The starting design was a nanobody of 114 residues directed at a HicB family antitoxin from a type II toxin-antitoxin system of Thioalkalivibrio.

Target sequence: MRYMSYGVRLSRDEAGRYLVTCRDVPEALTDGESQEEALREMGDALRVALAGYVTEGRPIPTPSLTRDGETIVEVDVD

Starting nanobody: QVQLVESGGGLVQAGGSLRLSCAASGSIFSIKSRGWYRQAPGKQRELVAAIVRNFTKIYADSVKGRFTLSRDNAKNTVYLQMNSLKPEDTAVYYCNVELEGNYWGQGTQVTVSS

Backbone model:
Amino acid sequence: MRYMSYGVRLSRDEAGRYLVTCRDVPEALTDGESQEEALREMGDALRVALAGYVTEGRPIPTPSLTRDGETIVEVDVD
Amino acid sequence: QVQLVESGGGLVQAGGSLRLSCAASGSIFSIKSRGWYRQAPGKQRELVAAIVRNFTKIYADSVKGRFTLSRDNAKNTVYLQMNSLKPEDTAVYYCNVELEGNYWGQGTQVTVSS
Repeated sequence: MRYMSYGVRLSRDEAGRYLVTCRDVPEALTDGESQEEALREMGDALRVALAGYVTEGRPIPTPSLTRDGETIVEVDVD
Repeated sequence: QVQLVESGGGLVQAGGSLRLSCAASGSIFSIKSRGWYRQAPGKQRELVAAIVRNFTKIYADSVKGRFTLSRDNAKNTVYLQMNSLKPEDTAVYYCNVELEGNYWGQGTQVTVSS
């Protein structure tokens, strides 16, 4: 198994949900009712988005160094 | 399968406006997000604006206050109103729908001349 680790940002939206974004993989965009759910949803969103990079023949984005306020999400890319 | 058709791109002078449209066909149940991304030559594709589920709109910092995302669910269409355009906005704009995978339109060129 091969894992990639991406920094993601959680923020609260107007409805009180947790929005999750990833600056290295902007196609991975989701939300959740809780931080734990949002991070699980982001793991799936990242997996799906990265599969798209492979299908398109694009190199999988290299994870950037995390910034303050970001959380690490590990993604199985196999 | 989902198909996305973009329209509305073109050449415009700085300070001008354009409105992009993206009509979706096919079954779009349980949408995670839909919106617009852009890619300038030699740069990575970046998010411009998206609606997450059917609630939250998000905008790239560089377009906040200038671009407005809207939708017409009856027509299965999202719109991007782009005002106060700058040369930096020059890119190919891609419509996106996120479901069980990411679906993309063909891209429409937006060119902003100074």

Residues are numbered sequentially along each chain, not by an antibody scheme. All structures here were modeled, so every effect on binding is a prediction and not a measurement.

The nanobody sat against the target using both its CDR loops and its framework. In CDR1, Lys32 formed a salt bridge with the target's helical Glu41, and Ser33 rested on the target's Leu29. CDR2 covered the target's strands: Val52 lay against Leu19, Leu29, Thr30 and Asp31, Arg53 paired with Asp31, Thr56 hydrogen-bonded to Asp13, and Ile58 touched Leu19. The framework residues Tyr37, Arg45 and Trp104 gathered around the target's loop residue Glu27. This design served as the initial lead.

The first variant combined Val52Ile and Ile58Glu in CDR2 with Gly101Ala in CDR3. Val52 and Ile58 shared the target's Leu19, while Gly101 only grazed its Val48. Under these mutations, predicted affinity for the target went down sharply. The variant had no reliable pose. A charge beside a hydrophobic patch or extra bulk at position 52 could have been responsible, but the three changes could not be separated.

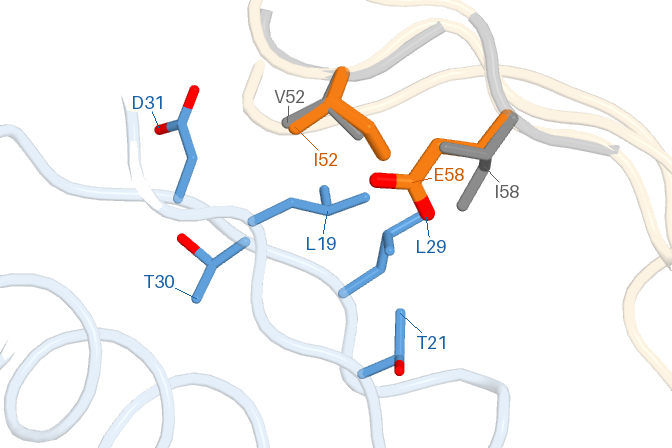
Val52Ile and Ile58Glu laid onto the earlier pose, with old side chains in gray, new ones in orange and target residues, including Leu19, Leu29 and Asp31, in blue. Each close-up shows one of several predicted models, with close polar atoms joined by dashes; a bond that most other predictions lack is treated as absent in the text.

Asn102Asp changed a CDR3 residue that lightly touched the target's Glu27, Val48 and Ala49. Our model estimated that it greatly diminished binding, and the nanobody could not be placed with confidence. Aspartate is nearly the same shape as asparagine, so charge was the likely cause: a carboxylate would face an acidic residue and two nonpolar ones.

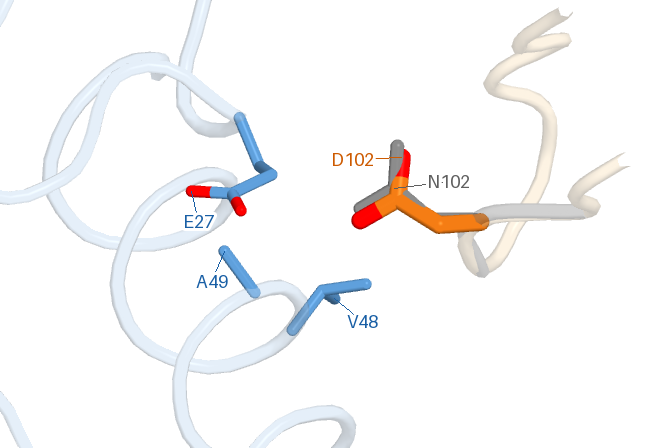
Asn102Asp laid onto the earlier pose near the target's Glu27, Val48 and Ala49.

Glu98Asp, Glu100Ser and Asn102Ser shortened three CDR3 side chains together. Glu98 had brushed the target's Glu27, Leu29 and Ala45, Glu100 its Val48, and Asn102 its Glu27, Val48 and Ala49. This variant's predicted affinity decreased steeply. With no dependable pose, contacts could not explain the loss or tie it to one mutation.

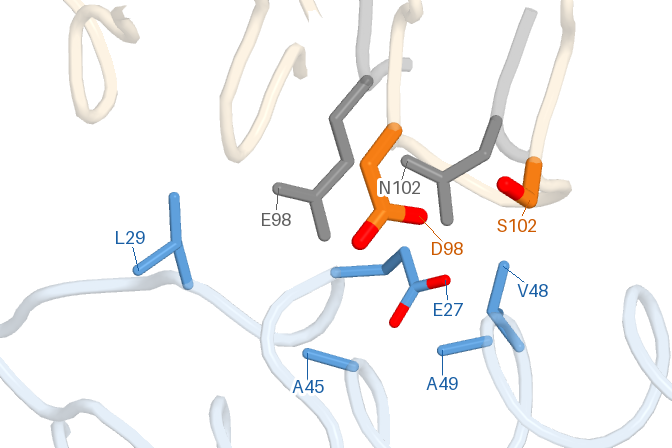
Asn102Ser and Glu98Asp near the target's Glu27, Leu29, Ala45, Val48 and Ala49.

Lys32Arg altered the CDR1 residue that paired with the target's Glu41. Under this mutation, modeled affinity went up. The arginine kept that salt bridge, added another to the target's Asp44, hydrogen-bonded to Thr30 and lay against Leu29, Thr30 and Ala45. Its broad, flat guanidinium group can engage more partners than a lysine amine, which probably suited this acidic stretch of helix. The variant became the current lead.

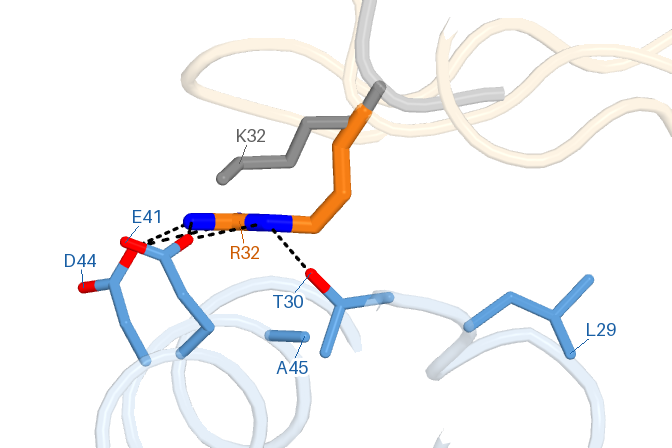
Lys32Arg with the target's Leu29, Thr30, Glu41, Asp44 and Ala45.

Ile58Asp replaced the CDR2 side chain resting on the target's Leu19. Our model estimated that it severely diminished binding. No trustworthy pose emerged. Burying a charge against leucine costs hydration and offers no pairing in return, an explanation that would also fit the earlier variant containing Ile58Glu.

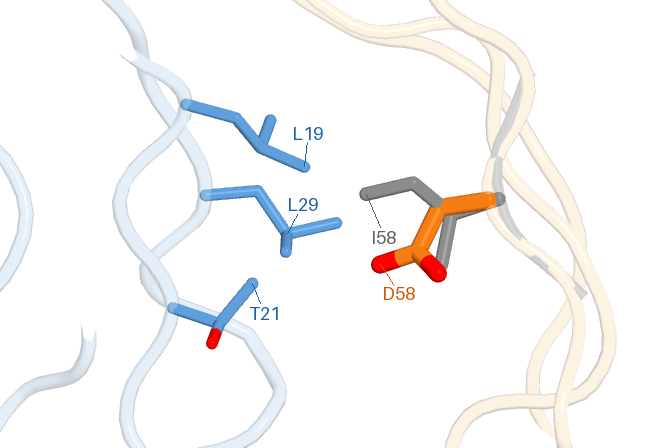
Ile58Asp laid onto the earlier pose beside the target's Leu19, Thr21 and Leu29.

Glu98Asn changed a CDR3 residue in only marginal contact with the target's Glu27, Leu29 and Ala45. The variant's predicted affinity increased greatly. Asn98 hydrogen-bonded to the backbone of the target's Glu27 and Ala45 and nestled against Ala45. Elsewhere, the nanobody's Ser33 and Arg53 gained backbone hydrogen bonds, although its Arg45 lost a salt bridge to the target's Glu56. The amide probably helped both by removing a negative charge near Glu27 and by supplying a hydrogen-bond donor. The current lead now carried Lys32Arg and Glu98Asn.

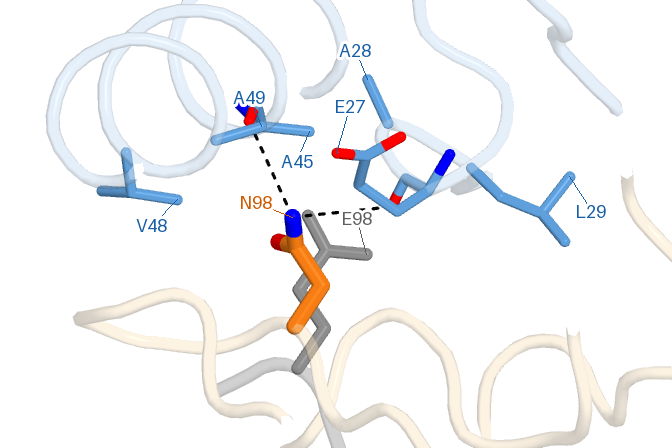
Glu98Asn among the target's Glu27, Ala28, Leu29, Ala45, Val48 and Ala49.

Arg53His changed a well-connected CDR2 residue. In the current lead, Arg53 formed salt bridges with the target's Asp31 and Glu41 and hydrogen bonds with Thr30 and the Asp31 backbone, though it lay near the like-charged Arg17. Under this mutation, computed affinity went down markedly. Histidine retained only a hydrogen bond and packing with Asp31, and the nanobody's Asn98 lost its hold on the target's Ala45. The shorter, largely neutral ring apparently could not replace the salt bridges and may have shifted the pose.

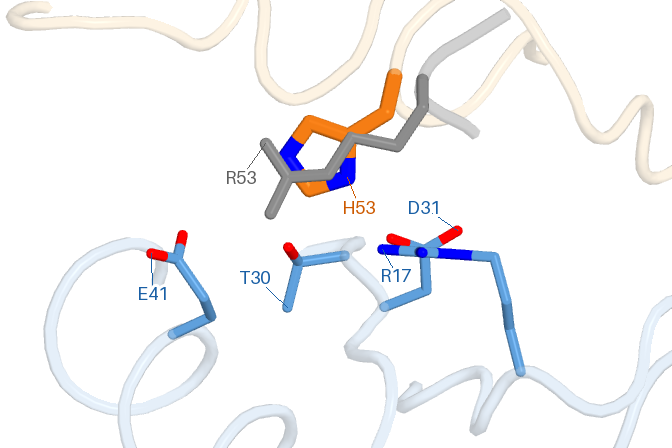
Arg53His with the target's Arg17, Thr30, Asp31 and Glu41.

Ile58Val trimmed one carbon from a side chain that by then touched the target's Leu19 and Leu29. Our model estimated that it did not appreciably change binding. Valine kept the contact with Leu19 but not Leu29, suggesting that nonpolar character mattered more here than exact size. The current lead kept isoleucine.

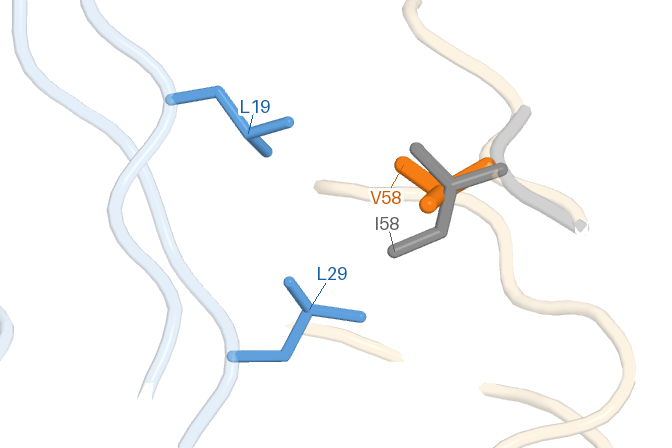
Ile58Val beside the target's Leu19 and Leu29.

Arg53Ser put a small polar residue in place of the arginine that bridged the target's Asp31 and Glu41. The variant's predicted affinity decreased, and it was set aside. Serine made just a hydrogen bond to Asp31. In this loop, relief from the target's nearby Arg17 seemingly did not make up for the lost salt bridges.

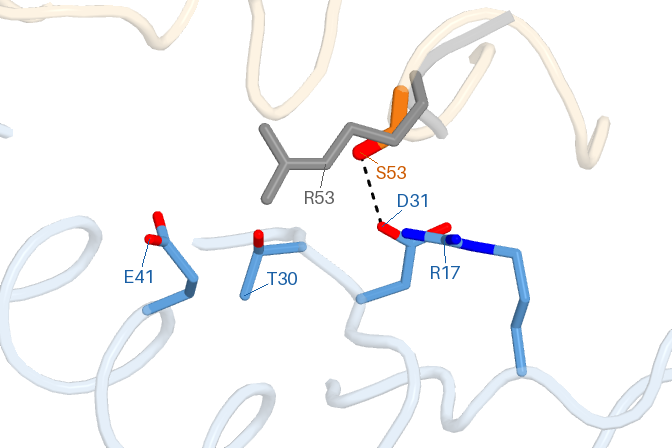
Arg53Ser with the target's Arg17, Thr30, Asp31 and Glu41.

Arg32Tyr exchanged the CDR1 residue that lay against the target's Thr30, Asp44 and Ala45 and formed salt bridges with Glu41 and Asp44. Under this mutation, expected affinity went down substantially. Tyrosine covered the same surface and hydrogen-bonded to Asp44, but the salt bridges vanished, and the nanobody's Ser33 and Asn98 lost their backbone hydrogen bonds to the target's Leu29 and Glu27. Filling the space was evidently no substitute for a positive charge.

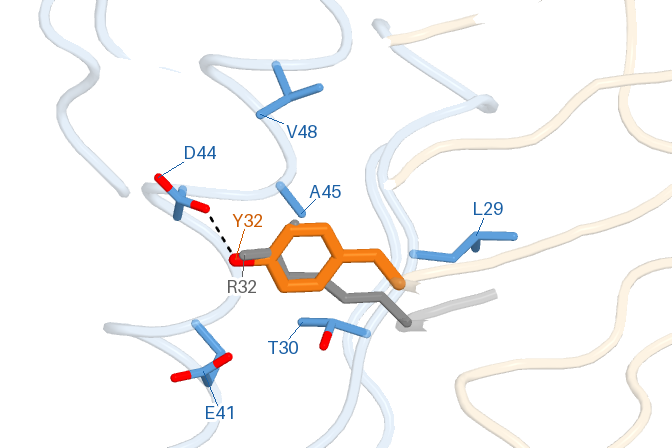
Arg32Tyr with the target's Thr30, Glu41, Asp44 and Ala45.

Phe55Tyr added a hydroxyl to a CDR2 ring that leaned on the target's Arg17. Our model estimated that binding was essentially unchanged. Tyrosine leaned on Arg17 too, and its hydroxyl found no evident partner, so the two rings probably did the same job. The mutation was not kept.

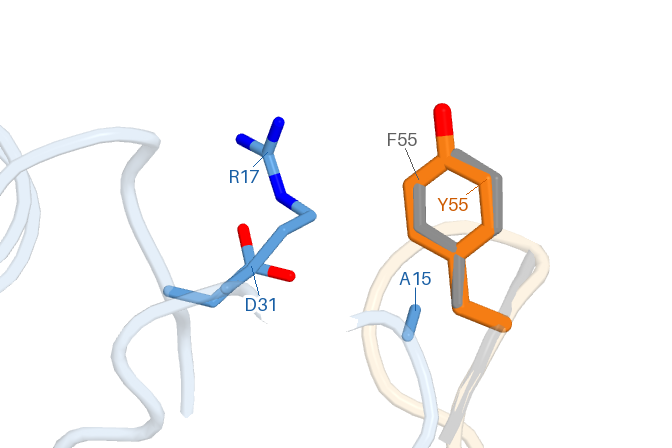
Phe55Tyr near the target's Ala15, Arg17 and Asp31.

Another variant combined Arg53Ser and Asn54Gly in CDR2 with Leu99Ala in CDR3. Arg53 engaged the target's Thr30, Asp31 and Glu41, Asn54 had no stable contact, and Leu99 skimmed the target's Val48. The variant's predicted affinity increased. Ser53 hydrogen-bonded to Asp31, Gly54 and Ala99 added no contacts, and the nanobody's Arg32 lost its salt bridge to the target's Asp44, so contacts did not explain the gain. Because Arg53Ser alone had been unfavorable, one or both companions must have mattered, perhaps with glycine letting CDR2 adopt a more comfortable turn. All three mutations entered the current lead.

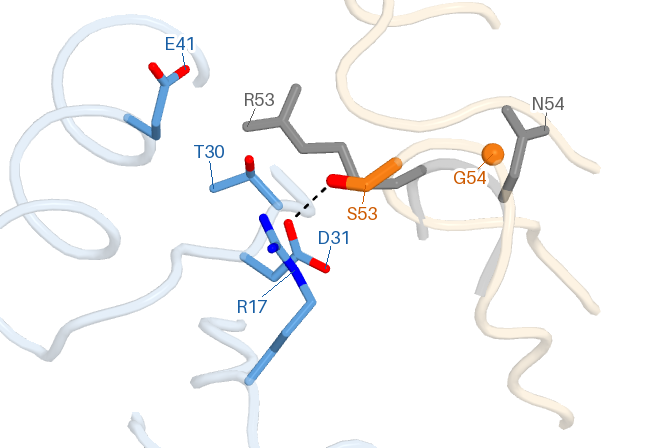
Arg53Ser and Asn54Gly near the target's Arg17, Thr30, Asp31 and Glu41.

Phe29Ser, Ile58Val and Glu100Ser were then made together. Phe29 in CDR1 had no lasting target contact, Ile58 now rested on the target's Leu29, and Glu100 grazed its Val48. Under these mutations, predicted affinity held about steady. Ser29 stayed clear of the target, Val58 touched Leu19 instead of Leu29, and Ser100 still grazed Val48. Little had changed at the interface, and none of the three was adopted.

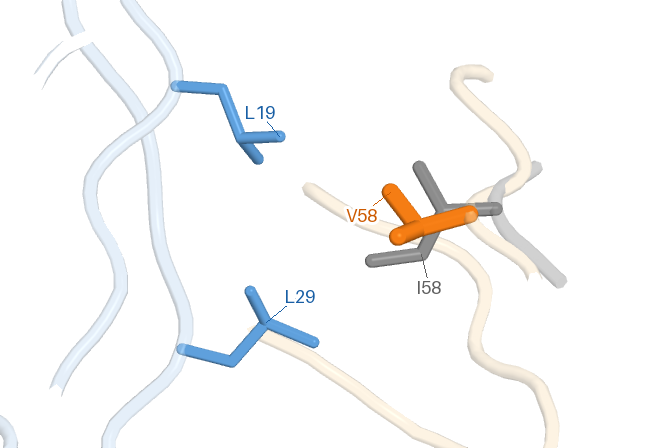
Ile58Val beside the target's Leu19 and Leu29.

Ile58Val was also made alone in this lead, again shortening the side chain on the target's Leu29. Our model estimated that it made no real difference to binding. Valine settled on the target's Leu19, and the nanobody's Phe55 regained contact with the target's Arg17. Either branched side chain seemed to serve the leucine patch, and isoleucine stayed.

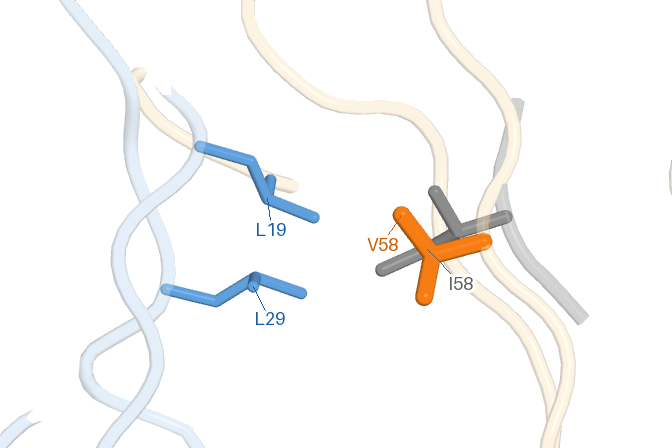
Ile58Val with the target's Leu19 and Leu29.

Asn96Asp, Asn98Gln and Asn102Asp changed three CDR3 asparagines. Asn96 had just reached the target's Glu27, Asn98 bonded to the backbone of Glu27 and Ala45, and Asn102 now lay against Val48 and Ala49. The variant's modeled affinity decreased sharply. Asp96 made no steady contact, Gln98 touched Glu27 without either hydrogen bond, and Asp102 moved to the target's Gly52. The nanobody's Ser33 also lost its backbone bond. Added negative charge and an overlong amide were both plausible causes, and salt bridges regained by the nanobody's Arg32 and Arg45 did not compensate.

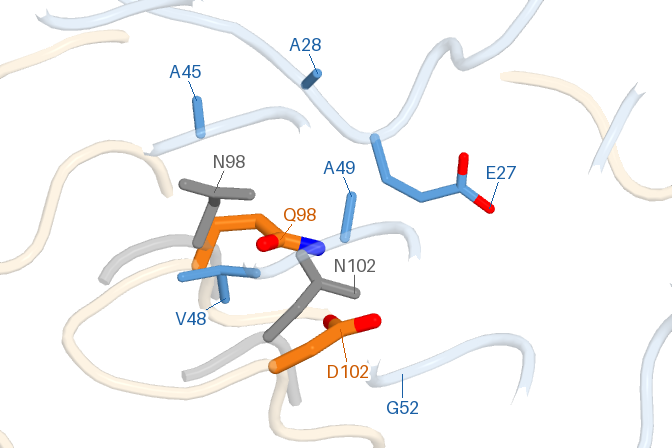
Asn98Gln and Asn102Asp with the target's Glu27, Ala45, Val48, Ala49 and Gly52.

Glu100Ser, on its own, removed a CDR3 charge that made only glancing contact with the target's Val48. Under this mutation, computed affinity held roughly steady. Serine made the same faint contact, suggesting that this position was too peripheral for its charge to matter much. Glutamate was retained.

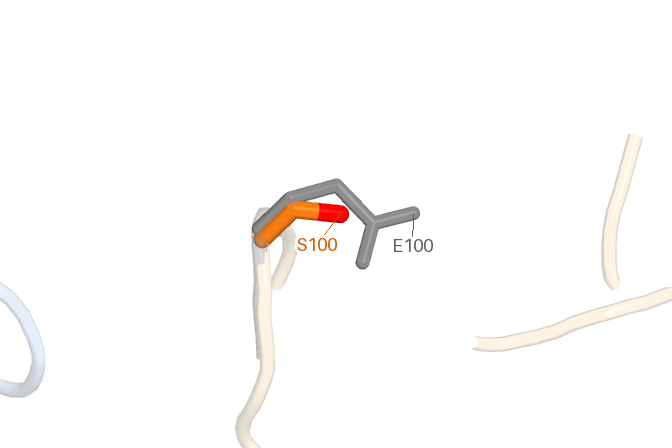
Glu100Ser, with no target residue close enough to be drawn.

Arg32Phe, Ser53Lys and Asn98Gln changed one residue in each CDR. Arg32 had paired with the target's Glu41, Ser53 had bonded to its Asp31, and Asn98 to the backbone of its Glu27 and Ala45. Our model estimated that the combination greatly diminished binding. Phe32 lay on Asp44 and Ala45 with no salt bridge, while Lys53 picked up Glu41 but approached the like-charged Arg17. Gln98 touched Glu27 and Ala49 without the backbone bonds, and the nanobody's Ser33 lost its own. The losses at positions 32 and 98 echoed earlier variants, though no single mutation could be blamed.

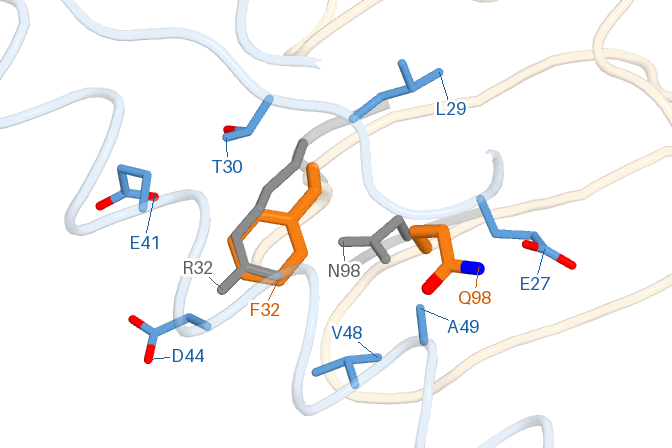
Arg32Phe and Asn98Gln with the target's Glu27, Glu41, Asp44 and Ala49.

Ser30Asn changed a CDR1 residue with no consistent target contact. The variant's predicted affinity was more or less maintained. Asparagine likewise found no partner, which probably explained the indifference, and the mutation was left out.

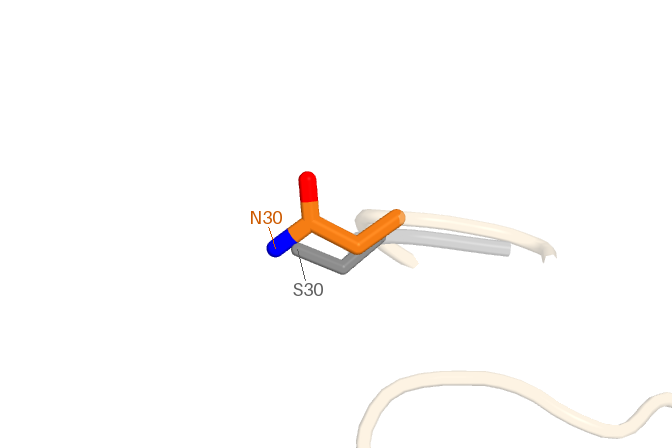
Ser30Asn, with no target residue near enough to be shown.

The best design overall carried Lys32Arg, Arg53Ser, Asn54Gly, Glu98Asn and Leu99Ala. Its interface was modeled with confidence, and it was predicted to bind far better than the starting nanobody.

Final nanobody: QVQLVESGGGLVQAGGSLRLSCAASGSIFSIRSRGWYRQAPGKQRELVAAIVSGFTKIYADSVKGRFTLSRDNAKNTVYLQMNSLKPEDTAVYYCNVNAEGNYWGQGTQVTVSS

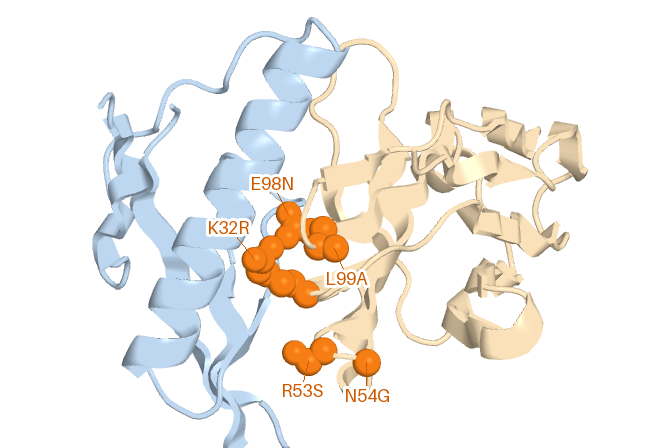
The whole final complex, with the target in pale blue, the nanobody in pale orange and the side chains that differ from the start as orange spheres.

For this target, the predictions favored two anchors. One was arginine at nanobody position 32, pairing with the target's Glu41 and lying across Thr30, Asp44 and Ala45. The other was asparagine at position 98, a short, neutral amide bonding to the backbone of the target's Glu27 and Ala45. Around them, Val52 and an isoleucine or valine at position 58 covered the target's Leu19 and Leu29 patch, and a neutral Asn102 rested on its Val48 and Ala49. Ser33, Tyr37, Thr56 and Trp104 completed the interface but were never varied.

Position 53 needed a partner for the target's Asp31, and the preferred one depended on context: arginine beat histidine and serine in the original loop, whereas serine did well together with Gly54 and Ala99. Nanobody positions 30, 55 and 100 tolerated the substitutions tried. The predictions argued against acidic side chains at positions 58, 98 and 102 and against aromatic rings at position 32. They also cast doubt on glutamine at position 98, although it was only tried alongside other mutations.